# Side-chain changes in a minibinder against a rosid macro domain

The target was a macro domain-containing protein from rosids.

Target sequence: MSLELLMTFYLFPLAIHRAAGPELLEACYKVPEVRPGIRCPTGEARITPGFKLPASHVIHTVGPIYNGDSNPAASLKSAYKNSLGVAKENNIKYIAFPAISCGVFGYPFEEAATVAISTVKEFADDLKEVHFVLFSDDIYNVWLNKAKELLQA

Starting binder sequence: VLRLFDDFDSPWPGVEPARTRSGLRITFVNPSMLAESVRRIRRELRERGAGREEAERLVAAFEAAPEDPDGELEAALAFLRLQRLLAEARQ

Folding the sequences together gives this model.
């Protein structure tokens, strides 16, 4: 009865690193820099083992800062799409996502839900389960309502 | 026809998955919905004498998790570990 869950990474995931143990940070340092100081540009994704997490892998992605990105919808879609692409390459079919960019990065909840759910639908044939872990009743209700709209047809 | 609120084998109690045409299950959860379930799991693990030290650490992590996206992921992970301990204890 094991469910392998994938977590996505955003800018400062101290709780995830605490739960996974120090090996996660060591693995992140082994990810090559694509530019000085940058291992994962906005919209890209990288993978590591999950270590002590109850997930076999962590997929690390960077979503947009809403008011600082010239095209935040494209960047957010890229974050989801590249994360799901990495999952597919690694035969991962069970994934848990946060609401990427909806915290301090300021992405409006309804717009983010549209991007997230529509992008997950594009990968539906590759996946068995997607779990959206949502940090408040407000975002939960917004995302659930958007899912009803987008998945009922 | 897509059925949005079927009662499937979800790791999140009381949460209804949605399905795509291909059968992908999409689940939405706010970890604050899990507090009562965490309490029930802790009680059952205590009654069975199973995994007491680990169960108490996971309950503490769940309860202390900050209410931000990072903390909610930690809370969800703590719950999943508690579910696994319970499943093992029931074997």
């Amino acid at each position: 009865m094991s469910l392998e869950l994938l977590m996505t990474f955003y800018l400062f995931p101290l709780a995830i690193h605490r739960a996974a143990g120090p090996e996660l940070l060591e693995a992140c340092y082994k990810v090559p820099e694509v530019r000085p100081g940058i291992r994962c540009p906005t919209g890209e994704a990288r993978i590591t083992p999950g270590f002590k997490l109850p997930a076999s892998h962590v997929i690390h992605t960077v979503g947009p800062i809403y008011n600082g990105d010239s095209n935040p919808a494209a960047s957010l879609k890229s974050a989801y799409k590249n994360s799901l692409g990495v999952a597919k390459e690694n035969n991962i079919k069970y994934i848990a996502f946060p609401a990427i960019s909806c915290g301090v990065f300021g992405y409006p909840f309804e717009e983010a839900a549209t991007v997230a759910i529509s992008t997950v639908k594009e990968f539906a044939d590759d996946l068995k389960e997607v779990h959206f872990v949502l940090f408040s009743d407000d975002i939960y209700n917004v995302w659930l309502n958007k899912a009803k709209e987008l998945l009922q047809a | 026809v897509l059925r949005l609120f079927d009662d499937f084998d979800s790791p999140w109690p009381g949460v209804e998955p949605a399905r795509t045409r291909s059968g992908l299950r999409i689940t939405f959860v706010n970890p604050s919905m899990l507090a009562e379930s965490v309490r029930r799991i802790r009680r059952e693990l205590r009654e069975r004498g199973a995994g007491r030290e680990e169960a108490e650490r996971l309950v503490a992590a769940f309860e202390a998790a900050p209410e931000d996206p990072d903390g909610e992921l930690e809370a969800a992970l703590a719950f999943l570990r508690l579910q696994r301990l319970l499943a093992e204890a029931r074997q």

All structures were computed rather than measured, as was each change's effect on binding.

## Asn30Arg

The Asn30Arg variant was predicted to bind far better than the starting design and became the current lead. At the end of the binder's second strand, Asn30 had hydrogen-bonded to target Asp137 and rested against Ser136 and Tyr140. Arginine kept that packing, formed a salt bridge with Asp137 and hydrogen-bonded to the Phe135 backbone. Its reach and positive charge probably suited this acidic spot, although binder Arg25 lost its salt bridge to target Glu129.

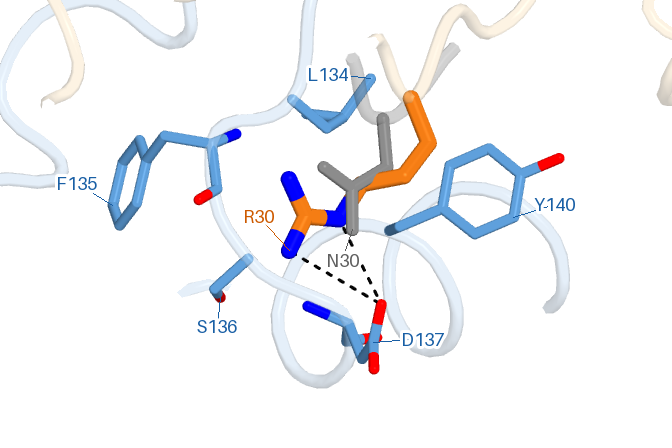
Asn30Arg near target Phe135, Asp137 and Tyr140, with the old side chain gray, the new one orange and target residues blue. The close-ups each come from a single predicted structure, whose polar contacts are dashed; the text goes by what most predictions agree on, which may be fewer bonds.

## Leu24Arg

The computed outcome for Leu24Arg was a wash, and the current lead stood. In the second strand, leucine had packed against target Ala124, Leu127, Lys128 and Glu129. Arginine traded some of this packing for hydrogen bonds to the backbone of Ala124, Asp125 and Leu127, apparently an even exchange.

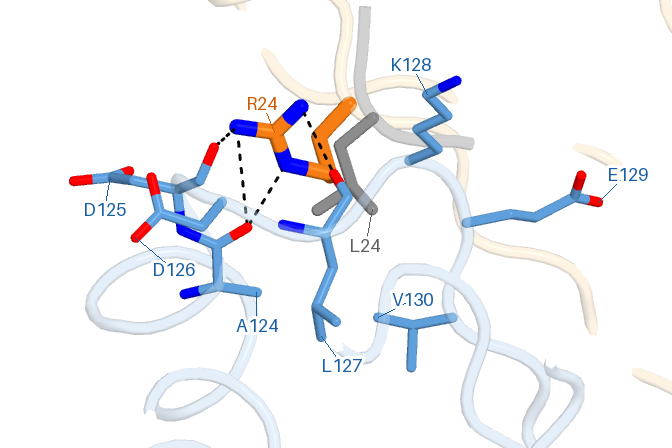
Leu24Arg beside target Ala124, Asp125 and Leu127.

## Leu24Ser/Asp70Thr

Leu24Ser/Asp70Thr was predicted to be unfavorable for binding and was dropped. Ser24 hydrogen-bonded to the backbone of target Ala124 and Leu127 but lacked leucine's packing. In the binder's third helix, Asp70 had hydrogen-bonded to the backbone of target Leu14, Ala15 and Ile16, whereas threonine only rested against Ala15. Either change could have caused the decline.

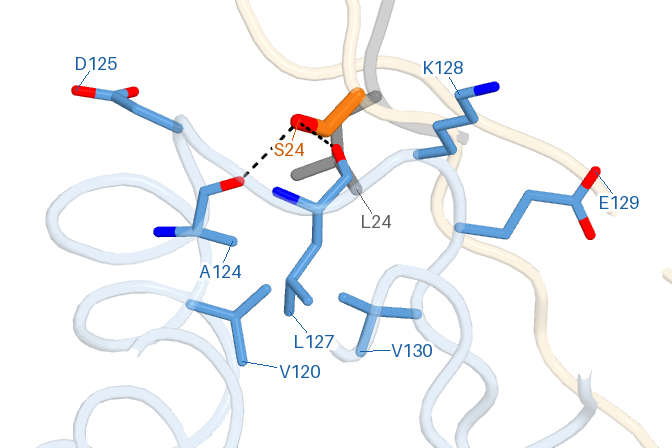
Leu24Ser beside target Ala124 and Leu127.

## Arg19Lys

Arg19Lys was expected to make the binder far looser than the current lead and was discarded. Arg19, in the first strand, had only grazed target Leu151, and lysine made no lasting contact. The binder shifted on the target, and its Asp70 lost a hydrogen bond to the target Ile16 backbone. The local contacts did not explain so large an effect.

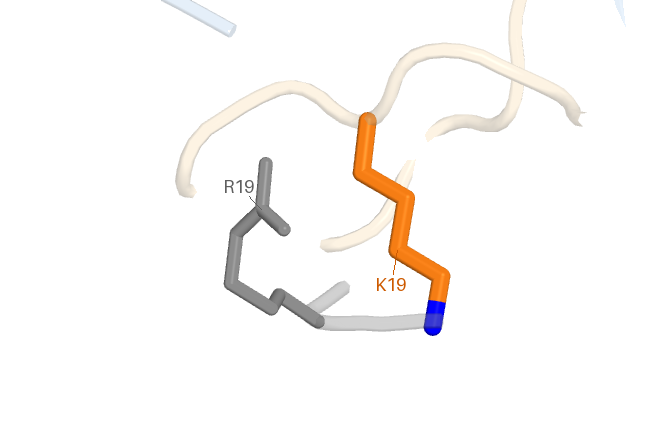
Arg19Lys, with the old binder overlaid on the new pose and no target residue near enough to draw.

## Leu73Pro

In the models, Leu73Pro looked like a worse binder than the current lead and was not kept. From the third helix, leucine had packed against target Ile16, Pro98 and Val133. Proline touched Phe12, Ala15 and Ile16 instead. Its short ring probably could not fill the same hydrophobic space, and proline also tends to distort helices.

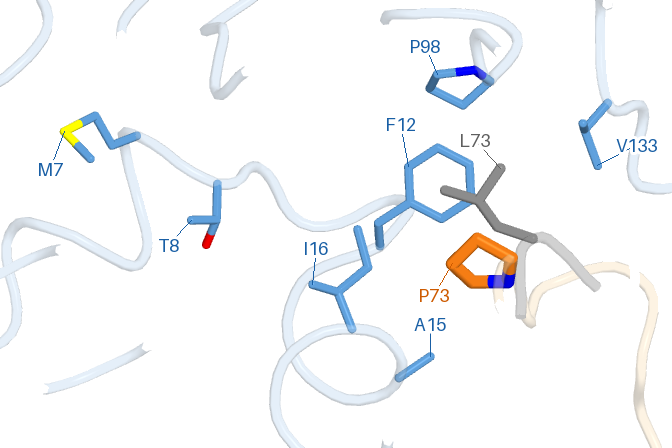
Leu73Pro among target Phe12, Ile16, Pro98 and Val133.

## Leu58Asn

The predicted outcome for Leu58Asn was a large loss, leaving the current lead in place. Leu58, in the second helix, had packed against target Pro54, which asparagine scarcely reached. Binder Arg30 and Asp70 also lost hydrogen bonds to the target backbone, suggesting that a polar residue here unsettled the binder's wider fit.

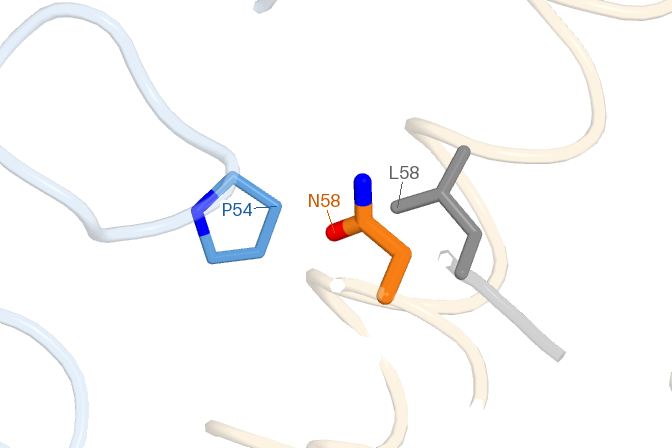
Leu58Asn beside target Pro54.

## Leu2Trp/Glu74Val

Leu2Trp/Glu74Val was computed to be favorable for binding and became the current lead. Near the binder's amino terminus, Leu2 had made no stable contact, while tryptophan brushed target Leu151 and Ala153. In the third helix, Glu74 had touched target Ala19, and valine added Ile16. The extra nonpolar contact may have outweighed binder Asp70's lost hydrogen bonds to the target Leu14 and Ala15 backbone, but this design did not separate the two changes.

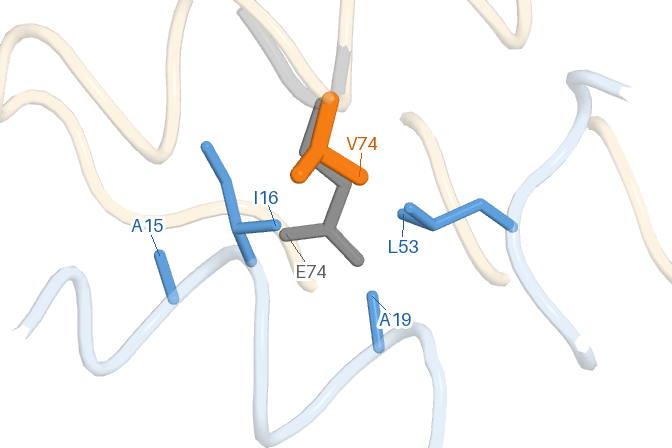
Glu74Val beside target Ile16 and Ala19.

## Pro17Glu

Pro17Glu was predicted to give a tighter binder and was carried forward as the current lead. Neither residue at this first-strand position touched the target consistently. Binder Arg25 regained its salt bridge to target Glu129, but that bridge had also appeared in poorer designs. Replacing proline may have regularized the strand, though the contacts gave no clear explanation.

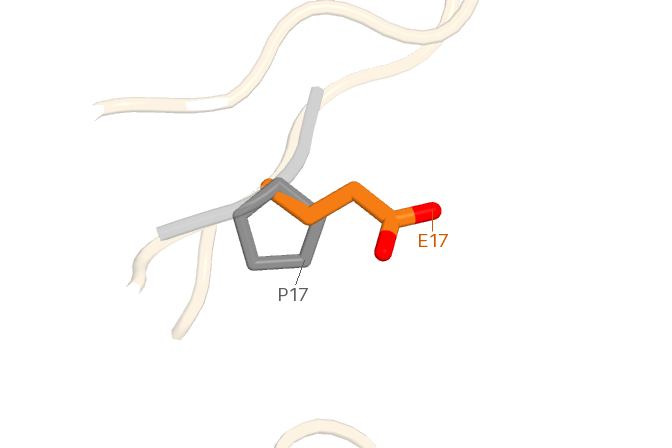
Pro17Glu, with no target residue near enough to draw.

## Leu4Phe

The modelled Leu4Phe variant looked neither better nor worse than the current lead and was set aside. Leucine in this binder loop had only skimmed target Gln152, and phenylalanine made no persistent contact, so the larger side chain seemed to add little.

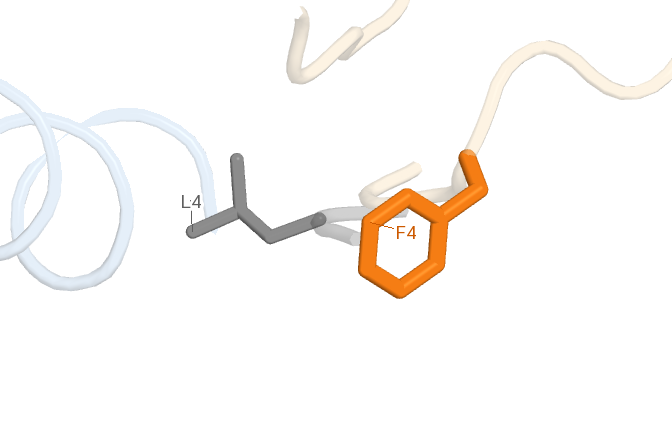
Leu4Phe, with the old binder overlaid on the new pose and no target residue close enough to show.

## Met33Arg

Met33Arg made no appreciable difference to predicted binding and was not retained. Met33, in the loop after the second strand, had no steady target contact in the current lead. Arginine formed a salt bridge with target Asp137 and packed against Tyr140. Binder Arg30 already engaged both, which may have made another arginine redundant.

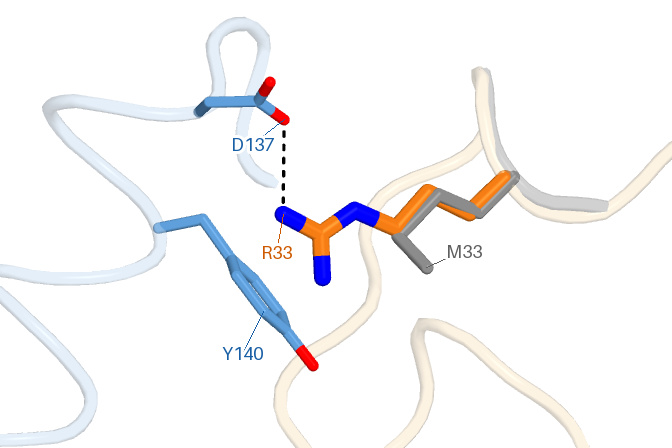
Met33Arg beside target Asp137 and Tyr140.

## Ala87Arg

Ala87Arg was predicted to be neutral for binding, and the current lead stood. Alanine, late in the third helix, had not engaged the target. Arginine just reached target Glu129 without forming a salt bridge, probably too glancing a contact to matter.

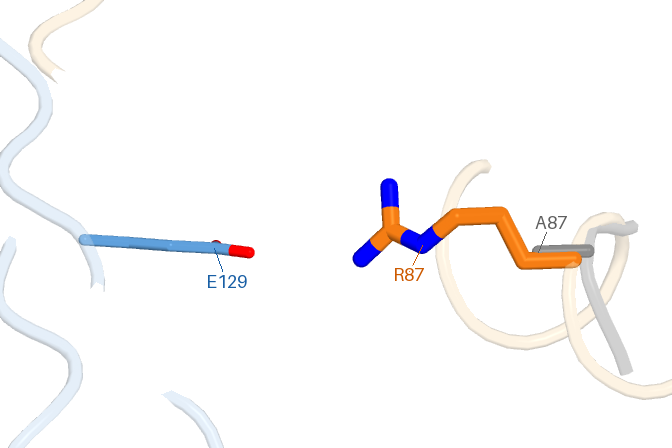
Ala87Arg near target Glu129.

## Leu77His

Leu77His was expected to loosen binding relative to the current lead and was rejected. From the third helix, leucine had packed against target Leu3, Leu5, Pro54 and Ala55. Histidine exchanged the two leucines for Glu4 and Ala96, and binder Leu58 lost contact with Pro54. The polar ring appeared a poorer match for this hydrophobic patch.

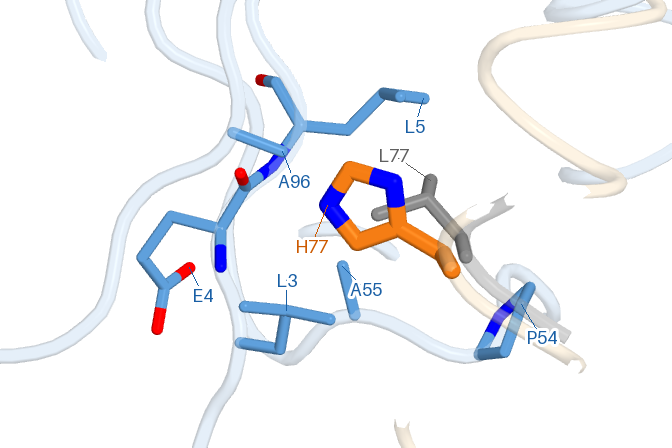
Leu77His among target Leu3, Leu5, Pro54 and Ala55.

## Leu4Phe/Ala87Arg

In the predictions, Leu4Phe/Ala87Arg looked about as good as the current lead and did not replace it. Binder Phe4 this time packed against target Leu151 and Gln152, going beyond leucine's light touch, while Arg87 again grazed target Glu129. Both positions seemed peripheral, whether changed separately or together.

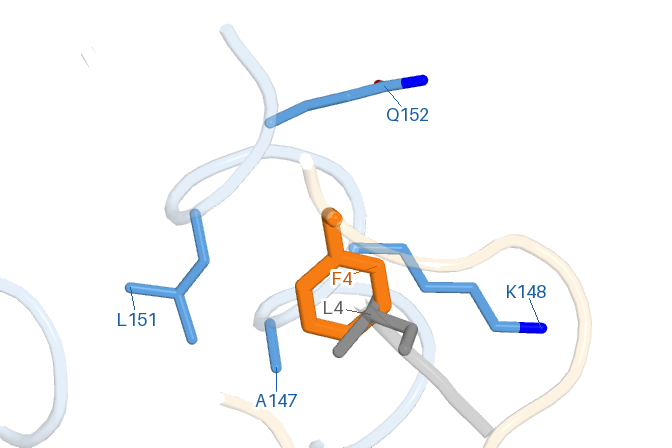
Leu4Phe near target Leu151 and Gln152, with the old binder overlaid on the new pose.

## Val74Glu

The computed outcome for Val74Glu was a loss, so valine stayed. Restoring glutamate kept the contact with target Ala19 but gave up Ile16, and binder Leu77 lost contact with target Ala55. This reversal isolated position 74 and suggested that valine had contributed to the earlier gain by covering nonpolar surface.

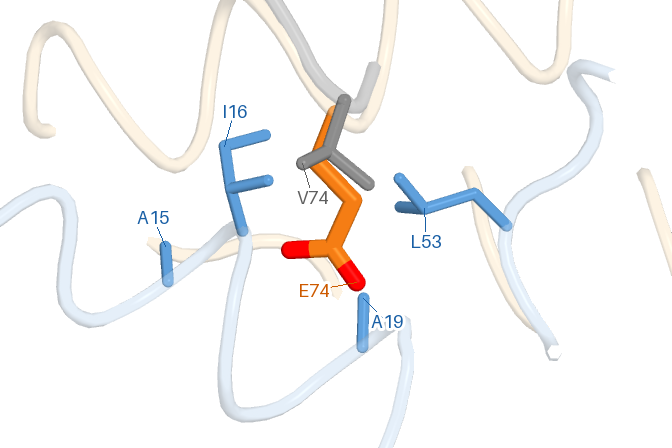
Val74Glu beside target Ile16 and Ala19.

## Leu4Phe/Thr20Leu

Leu4Phe/Thr20Leu was neutral for predicted binding and was not adopted. Binder Phe4 found no steady partner. In the first strand, Thr20 had packed against target Ala124, whereas leucine only brushed Ala124 and Leu151. Binder Ile26 and Phe28 gained packing on target Val120 and Ile117, perhaps offsetting a lost salt bridge between binder Arg84 and target Glu129.

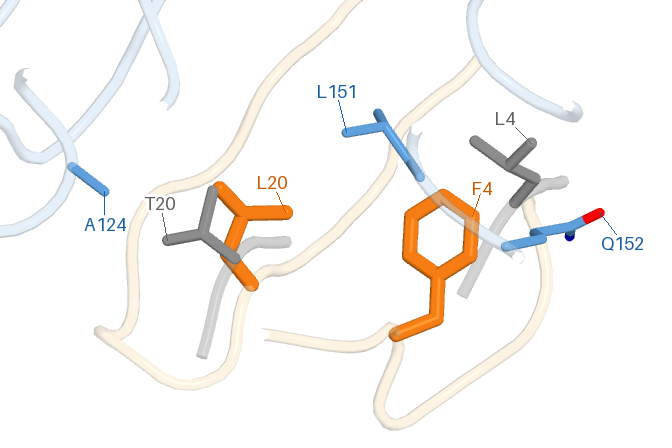
Leu4Phe/Thr20Leu near target Ala124, Leu151 and Gln152, with the old binder overlaid on the new pose.

## Ala76Arg

Ala76Arg was predicted to make the binder far looser than the current lead and was discarded. Alanine in the third helix had sat against target Val133. Arginine added contact with His131 and a hydrogen bond to the Leu134 backbone, but binder Phe28 lost its packing on Leu134. A bulky, charged side chain probably crowded the neighboring pairing of binder and target strands.

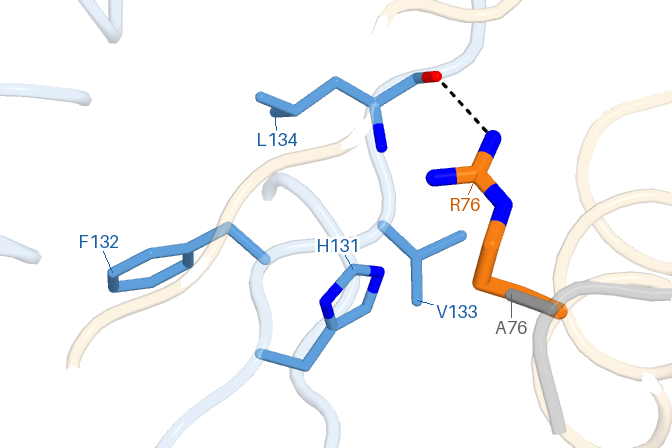
Ala76Arg beside target His131, Val133 and Leu134.

## Glu16Ala

The Glu16Ala variant looked level with the current lead in the models and was not kept. Both residues packed against target Leu144 from the binder's first strand, suggesting that the contact did not need glutamate's length or charge.

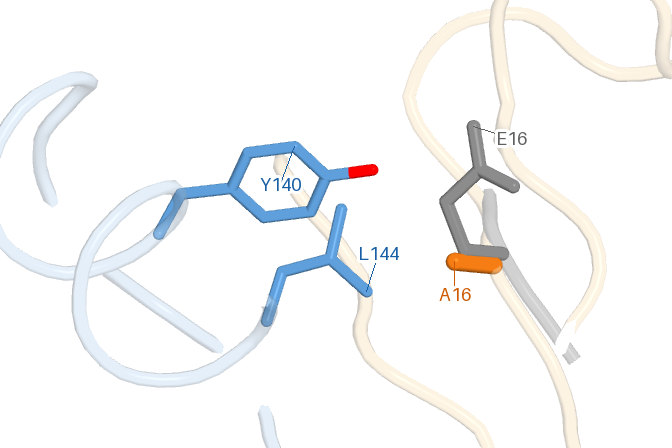
Glu16Ala near target Tyr140 and Leu144.

## Final design and target preferences

The best design, Leu2Trp/Pro17Glu/Asn30Arg/Glu74Val, was predicted to bind far better than the starting binder, with a confidently modelled interface.

Final binder sequence: VWRLFDDFDSPWPGVEEARTRSGLRITFVRPSMLAESVRRIRRELRERGAGREEAERLVAAFEAAPEDPDGELVAALAFLRLQRLLAEARQ

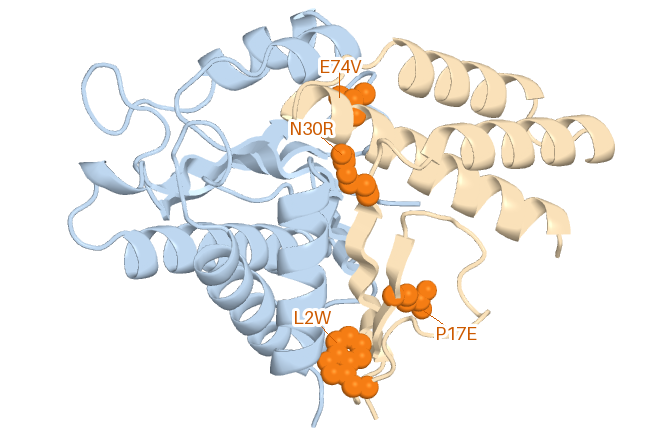
The final complex, with the target pale blue, the binder pale orange and side chains that differ from the start as orange spheres.

The predictions favored a binder whose strand paired, through the backbone of Arg25, Thr27 and Val29, with target residues 128 to 134. Binder Ile26 and Phe28 supplied hydrophobic packing around target Phe132, though neither was varied. At the strand's end, they favored a long, positive side chain at binder position 30, facing target Asp137.

On the binder's helices, the models preferred nonpolar side chains: Leu58 and Leu77 at target Pro54, Leu73 at Pro98 and Val133, Val74 at Ile16, and a small Ala76 against Val133. They also favored keeping binder Arg19 and having glutamate rather than proline at 17, for reasons the contacts left unclear. The separate value of Trp2 remained unknown.

The changes to avoid, by prediction, were polar or charged residues at binder positions 58, 74 and 77, proline at 73, arginine at 76, lysine at 19, and the Leu24Ser/Asp70Thr pair. Additional arginines at 24, 33 or 87 and a larger side chain at 4 brought no predicted benefit.